# Tuning a minibinder against a Bacteroidota fibronectin type III-like domain

Target sequence: MSFKIDIKNTGNIDADEVAQVYVKYPSLDRMPLKELKGFERKTIRKGDTQTFEFKIPLEELMKWDLKANKFMLYKGEYRIFIGGNSDDEQLTAEFQIK

Starting binder, 83 residues: QVIRAAFVRYEPDDDSEASRALFLAFLRIAIRSLRRNPELADEADRYARSYARGFRRNRDNPEARALLRRLRRVARRLERARQ

Co-folded model of the target and the binder:
Amino acid sequence: MSFKIDIKNTGNIDADEVAQVYVKYPSLDRMPLKELKGFERKTIRKGDTQTFEFKIPLEELMKWDLKANKFMLYKGEYRIFIGGNSDDEQLTAEFQIK
Amino acid sequence: QVIRAAFVRYEPDDDSEASRALFLAFLRIAIRSLRRNPELADEADRYARSYARGFRRNRDNPEARALLRRLRRVARRLERARQ
Repeated sequence: MSFKIDIKNTGNIDADEVAQVYVKYPSLDRMPLKELKGFERKTIRKGDTQTFEFKIPLEELMKWDLKANKFMLYKGEYRIFIGGNSDDEQLTAEFQIK
Repeated sequence: QVIRAAFVRYEPDDDSEASRALFLAFLRIAIRSLRRNPELADEADRYARSYARGFRRNRDNPEARALLRRLRRVARRLERARQ
């Protein structure tokens, strides 16, 4: 998957902004609760907008399955968390793999 | 320190069921993000127009088309309110 985050500095000074992307896997015994999948930092001048781009191929969501002896894209509900340094600015999206 | 407004947009990789599900999820987050960050209304309107101009995936996905229209309506309303 490929997506972009447009972040605008509406303040009075230039500042660094950090955009982070986490994925929560379906609730399974061996699944990690949450994994960092992307991280980018840019300086944003006052009044400017910067675009942060993340490319997370669906292959990077695959996990090794011991029974099948291969990587598998598990079926279930996934959640994406997109945020900066502040918890109150976190954006989330849910999606289902059938 | 930085007062920021954030807008998230997704570019589908293909026409798979997974990519369609992701596109719908990201459109819903874009609408929520825009309501929290009205400063990005112009960006949201441009994004929605870009996809509404007849991208093949949008023509075959009526739910996405409906959400894109909603995103654009919200963006236009917020622009009028901001002056």

The target comes from a Bacteroidota protein with a fibronectin type III-like domain. The binder's first strand and flanking loops pair, backbone to backbone, with the target stretch from S2 to G11. Its first helix lies across a largely hydrophobic target surface that includes F3, I80, I82, L91 and F95.

All structures and outcomes here are a model's predictions, plausible but untested by experiment. Each candidate makes its swaps in the current lead, initially the starting binder, and is compared with it.

## Candidate 1: A5L and E17P

What do leucine in the binder's strand and proline in its first helix do?

Result: The ranking stays about level, and neither swap is kept. Binder L5 reaches target I5 and L91 but gives up alanine's backbone hydrogen bond with target K8, perhaps an even trade. Binder E17 only grazed target K98, and proline makes no lasting contact.

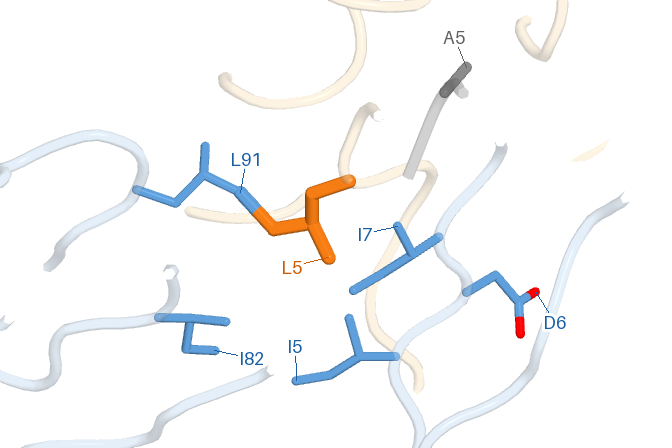
A5L near target I5, I82 and L91, with the old binder overlaid on the new pose (old side chain gray, new orange, target residues blue). Each close-up shows one of several predicted models, with close polar atoms joined by dashes; the text follows the consensus of the predictions, so the two can differ.

## Candidate 2: A5I and Y10R

How about isoleucine at that strand position, with arginine in the following loop?

Result: This pair is predicted to weaken binding. Binder position 5 switches its backbone partner from target K8 to D6, suggesting a shifted strand. Binder Y10 rested against target M1, S2 and F3, whereas arginine just brushes S2. Either change could be responsible.

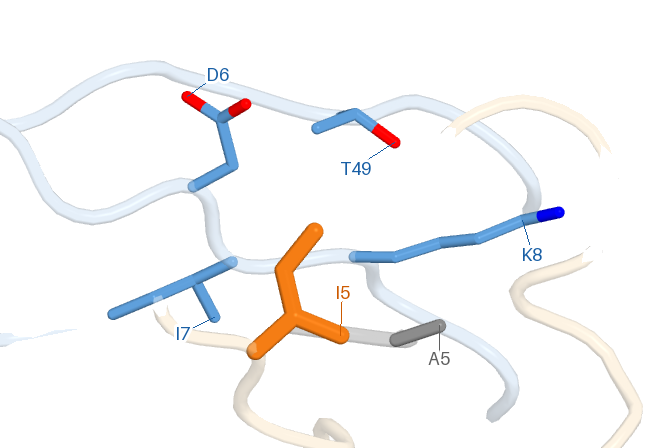
A5I near target D6, I7 and K8, with the old binder overlaid on the new pose.

## Candidate 3: D13L and R36Y

What if two charged binder residues become leucine and tyrosine?

Result: The candidate is far less likely to bind, by the model, which cannot place it reliably. Binder D13 had hydrogen-bonded to the backbone of target M1, something leucine's side chain cannot do. Binder R36, in the first helix, had skimmed target D88, Q90 and L91. The two effects cannot be separated.

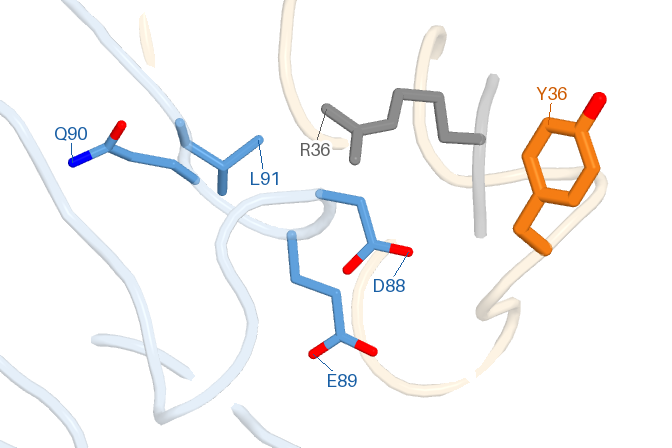
R36Y near target D88, Q90 and L91, with the variant overlaid on the earlier design's pose.

## Candidate 4: V8T and D13S

How do small hydroxyl side chains fare in the strand and the loop after it?

Result: They rank lower. Binder V8 nestled against target I5 and I82, while threonine, similar in shape but more polar, keeps only I5. Binder S13 loses aspartate's hold on target M1. Both losses plausibly contribute.

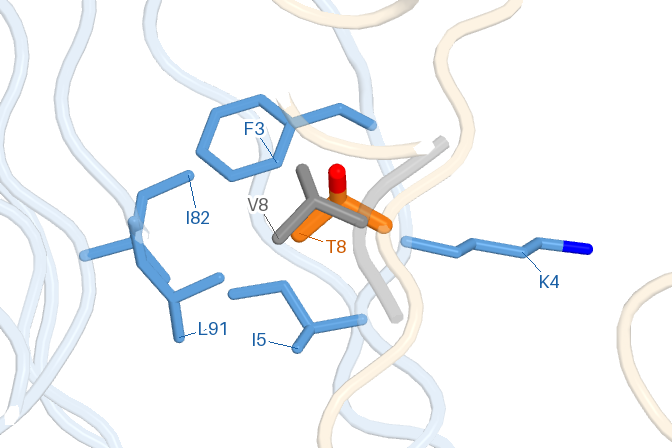
V8T near target F3, I5 and I82.

## Candidate 5: V2R and L40F

What comes of arginine near the N-terminus and phenylalanine in the loop after the first helix?

Result: Binding is predicted to strengthen, making this the current lead. Binder R2 trades valine's contacts with target N9 and A15 for a light touch on T10 and E89. Binder F40 lies against target D6, where leucine met K8. Positive charge may suit the acidic neighborhood of target E89, but the contacts do not clearly explain the gain.

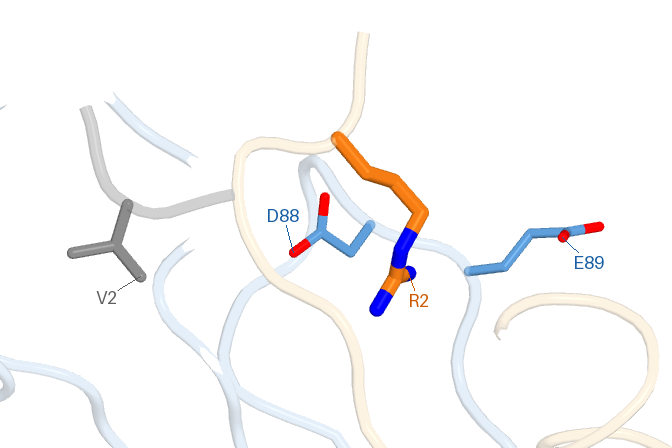
V2R near target D88 and E89, with the old binder overlaid on the new pose.

## Candidate 6: R4L and F7W

What happens with leucine and tryptophan in the binder's strand?

Result: Predicted binding hardly moves, and the lead stands. Binder R4 made a salt bridge with target E17 and hydrogen bonds to target T10 and V18. Leucine drops these but sits snugly against target I7, N9 and E17, which may compensate. Binder W7 keeps the backbone bond to target D6.

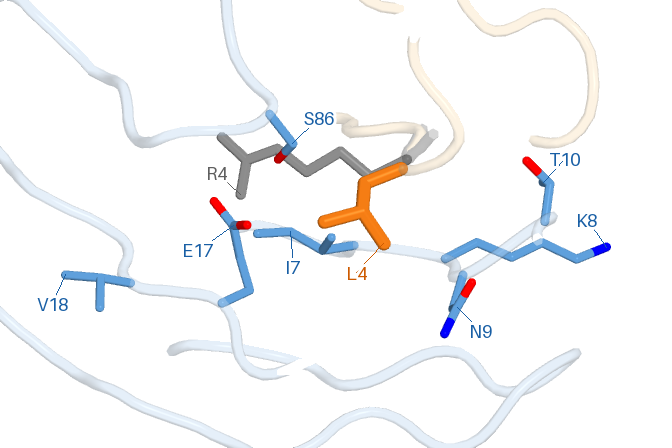
R4L near target I7, N9, E17 and V18.

## Candidate 7: F7H and L22Y

What about histidine in the strand and tyrosine in the first helix?

Result: The model finds this candidate less likely to bind. Binder H7 retains the backbone bond to target D6 and leans on that residue. Binder Y22 adds target L58, L61 and I80 to leucine's partners, M1 and F95. Burying a hydroxyl among greasy side chains may be costly, though histidine could also be responsible.

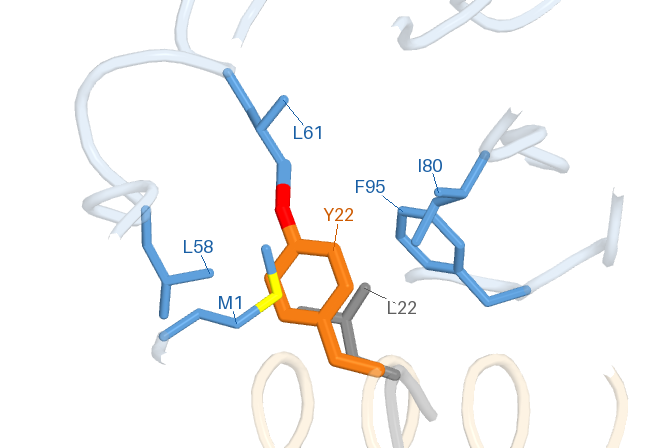
L22Y near target M1, L58, L61, I80 and F95.

## Candidate 8: E17F

How does an aromatic ring fare at position 17 of the binder's first helix?

Result: It ranks lower. The glutamate touched target K98, but phenylalanine finds no regular partner. Farther away, binder I3 loses its hydrogen bonds to target T10 and G11. Since proline here also lacked contacts in candidate 1, with no net penalty, the distant disturbance may matter more.

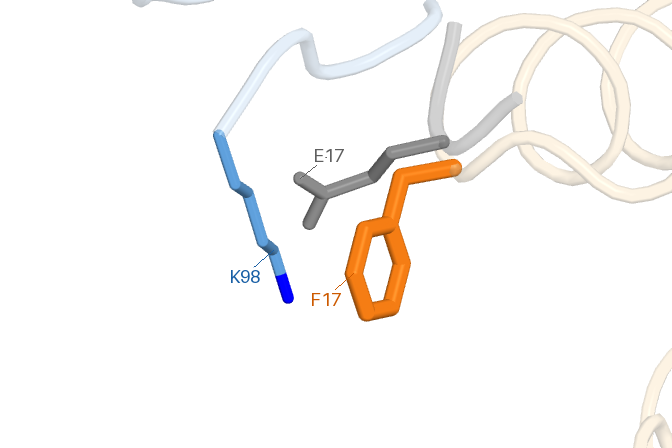
E17F near target K98.

## Candidate 9: R4A and V8S

What if two strand side chains shrink?

Result: Weaker binding is predicted. Binder A4 loses arginine's salt bridge and hydrogen bonds, and only grazes target I7 and E17. Binder S8 likewise only skims target I5 and I82. Leucine at position 4 was tolerated in candidate 6, so lost bulk, at either site, seems a likelier cause than lost charge.

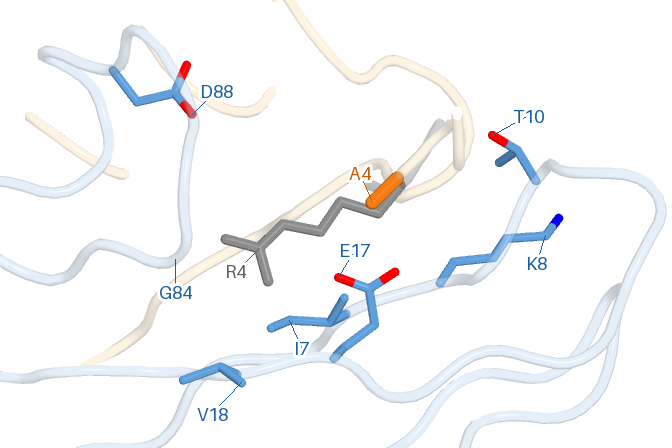
R4A near target I7, T10, E17 and V18.

## Candidate 10: I3R and D13E

What do arginine and glutamate do in the loops flanking the strand?

Result: This candidate is more likely to bind, by the model, and becomes the current lead. Binder R3 keeps the backbone pairing with target T10 and G11 and now rests against both. The longer binder E13 touches target M1 and S2, moving its hydrogen bond to the backbone of S2. Binder Q1 also gains hydrogen bonds to target N12. Both ends of the strand look better secured, though neither swap can claim sole credit.

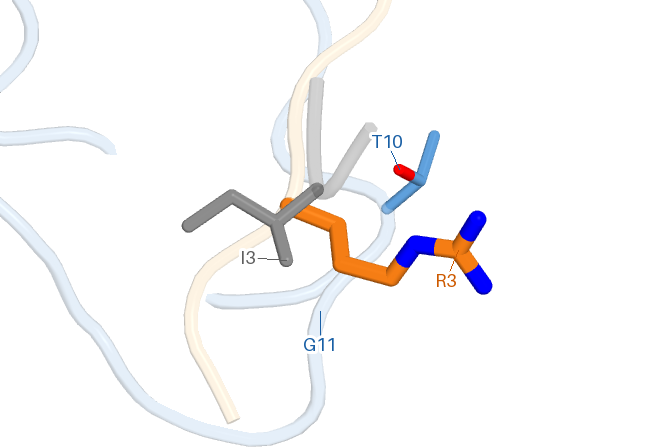
I3R near target T10 and G11.

## Candidate 11: Q1G

What happens when the binder's first residue has no side chain?

Result: The design ranks higher and takes over as the current lead. Binder G1 hydrogen-bonds to target N12 just as glutamine did. Elsewhere, binder V8 gains target F3 and binder E39 engages target K8 and T10, while binder E11 lets go of target S2 and K4. Glycine's flexibility may let the interface settle differently.

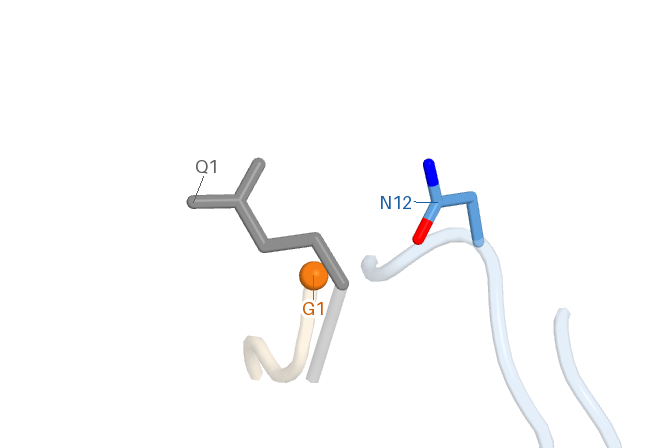
Q1G near target N12.

## Candidate 12: S33I

What does isoleucine do at position 33 of the first helix?

Result: The swap is predicted to weaken binding. Binder I33 reaches target L91, where serine had no persistent contact, but binder F26 loses target F3 and I80. The added bulk may tilt the helix, gaining at the rim while loosening the center.

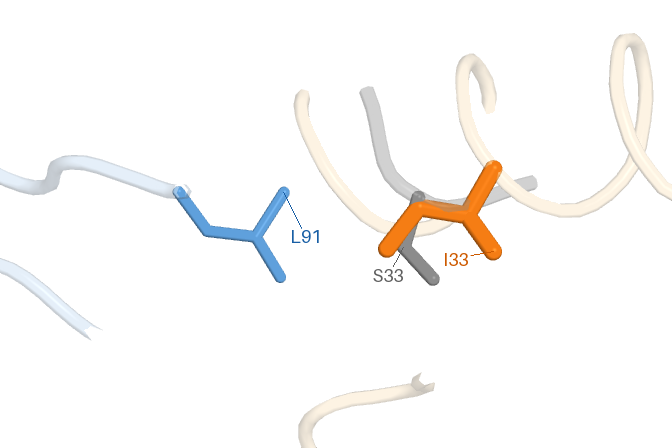
S33I near target L91.

## Candidate 13: G1F and F26I

What if the N-terminus gains a ring and the first helix gives one up?

Result: The pair ranks lower. Binder F1 keeps the hydrogen bonds to target N12 and settles against G11 and N12. Binder I26 still meets target F3 and I80 but misses M1, and binder V8 loses target F3. A less well filled hydrophobic patch could explain this, as could losing glycine.

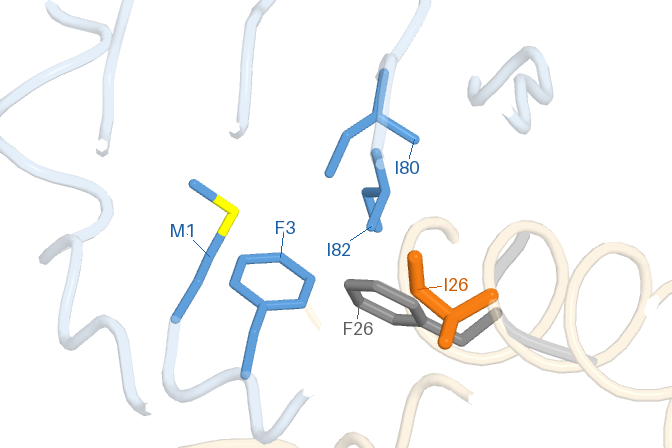
F26I near target M1, F3 and I80.

## Candidate 14: A5W and E43Y

How do aromatic residues fare in the strand and the second helix?

Result: Predicted binding weakens sharply. Binder W5 loses the backbone bond to target K8 and only brushes D6 and I7. Binder Y43 gives up glutamate's salt bridge to that same lysine for a faint contact with target T49. Binder G1 also leaves target N12. Tryptophan may be too large for the strand pairing, but the lost charge could matter too.

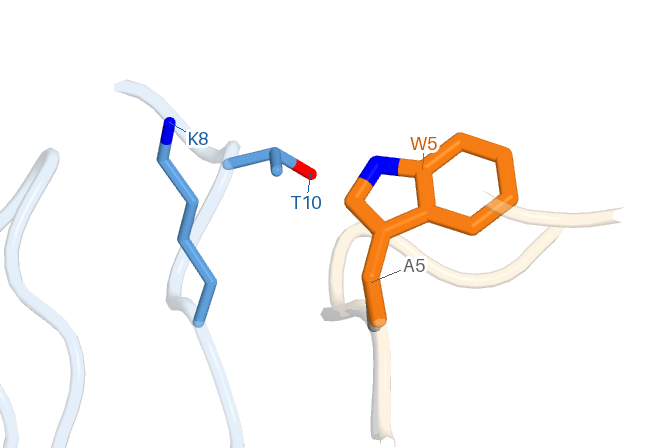
A5W near target K8 and T10.

## Candidate 15: R2P and A21E

What follows from proline near the N-terminus and glutamate in the first helix?

Result: The model sees little difference, so the lead stays. In the lead, binder R2 touches target A15 and N85 and forms a salt bridge with target E17. Proline loses nearly all of this, and binder G1 releases target N12. Binder E21, replacing a marginal alanine, meets target Q96 and forms a salt bridge with K98, possibly offsetting those losses.

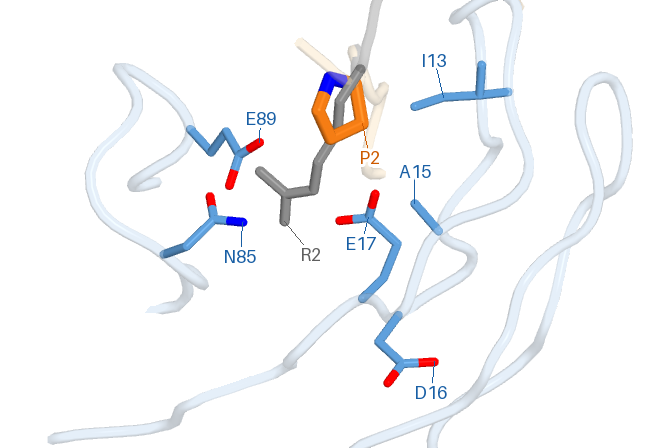
R2P near target A15, E17 and N85.

## Candidate 16: G1D

What does an acidic first residue do?

Result: By the model, binding becomes less likely. Binder D1 drops glycine's hydrogen bonds to target N12 and finds no replacement. Binder V8 loses target F3, and binder E39 loses target K8 and T10, undoing gains from candidate 11. Repulsion from acidic target residues around this end is one possible cause.

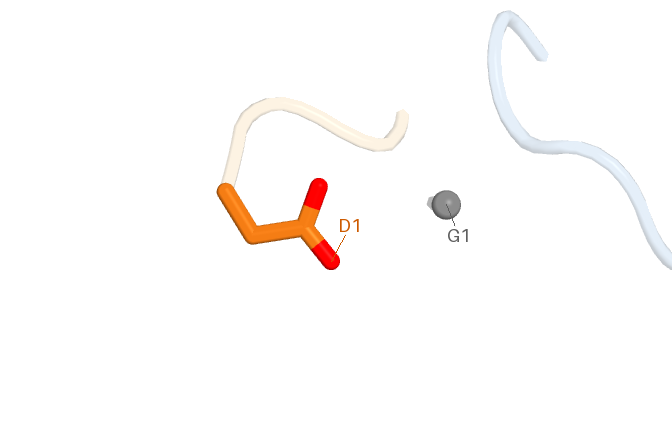
G1D, with the old binder overlaid on the new pose and no target residue close enough to draw.

## Candidate 17: R9A

What if the strand's arginine at position 9 becomes alanine?

Result: The candidate ranks far lower. Binder A9 keeps the backbone bond to target K4, but loses the contact along that lysine and the salt bridge to target D6. Binder V8 and E39 slip as in candidate 16. Arginine's cross-strand grip apparently far outweighs any repulsion from target K4.

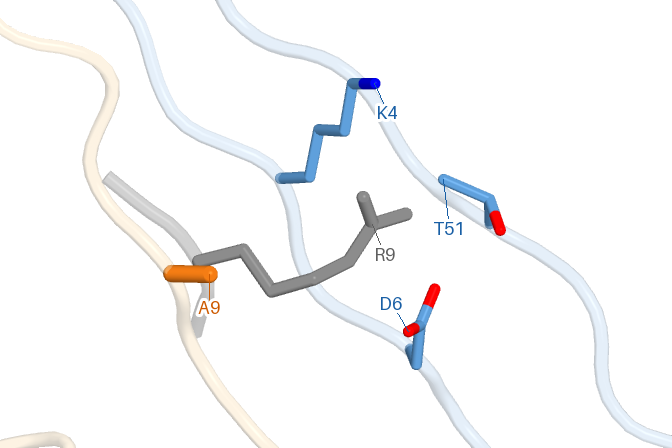
R9A near target K4, D6 and T51.

## The overall best design

Candidate 11 is the best design, carrying Q1G, V2R, I3R, D13E and L40F. It ranks far higher than the starting binder, and its interface is confidently predicted.

Final sequence: GRRRAAFVRYEPEDDSEASRALFLAFLRIAIRSLRRNPEFADEADRYARSYARGFRRNRDNPEARALLRRLRRVARRLERARQ

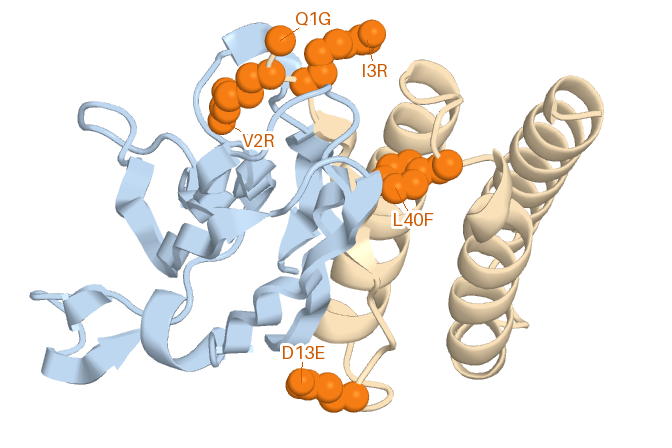
The final complex, with the target pale blue, the binder pale orange and side chains that differ from the start as orange spheres.

## What this target wants from a binder

The predictions favor a binder that pairs its backbone along target K4 to N12. The clearest side-chain preferences, each tested alone, are arginine over alanine at binder position 9, opposite target D6, and glycine over glutamine or aspartate at position 1.

Evidence from paired swaps is less certain. It favors a long or bulky side chain at binder position 4, a small to moderate one at 5, and hydrophobic valine at 8 against target I5 and I82. The best design also has arginines at 2 and 3, tyrosine at 10 and glutamate at 13 near the target's N-terminus, and F40 and acidic E43 beside target K8.

On the helix, the model favors nonpolar binder L22, F26 and I29 covering target M1, F3, I80, L91 and F95. It disfavors phenylalanine at binder position 17 and isoleucine at 33, and, more tentatively, tryptophan at 5 and polar residues at 8 or 22. Added contacts seem to help little when they disturb the strand pairing or the helix's hydrophobic seat.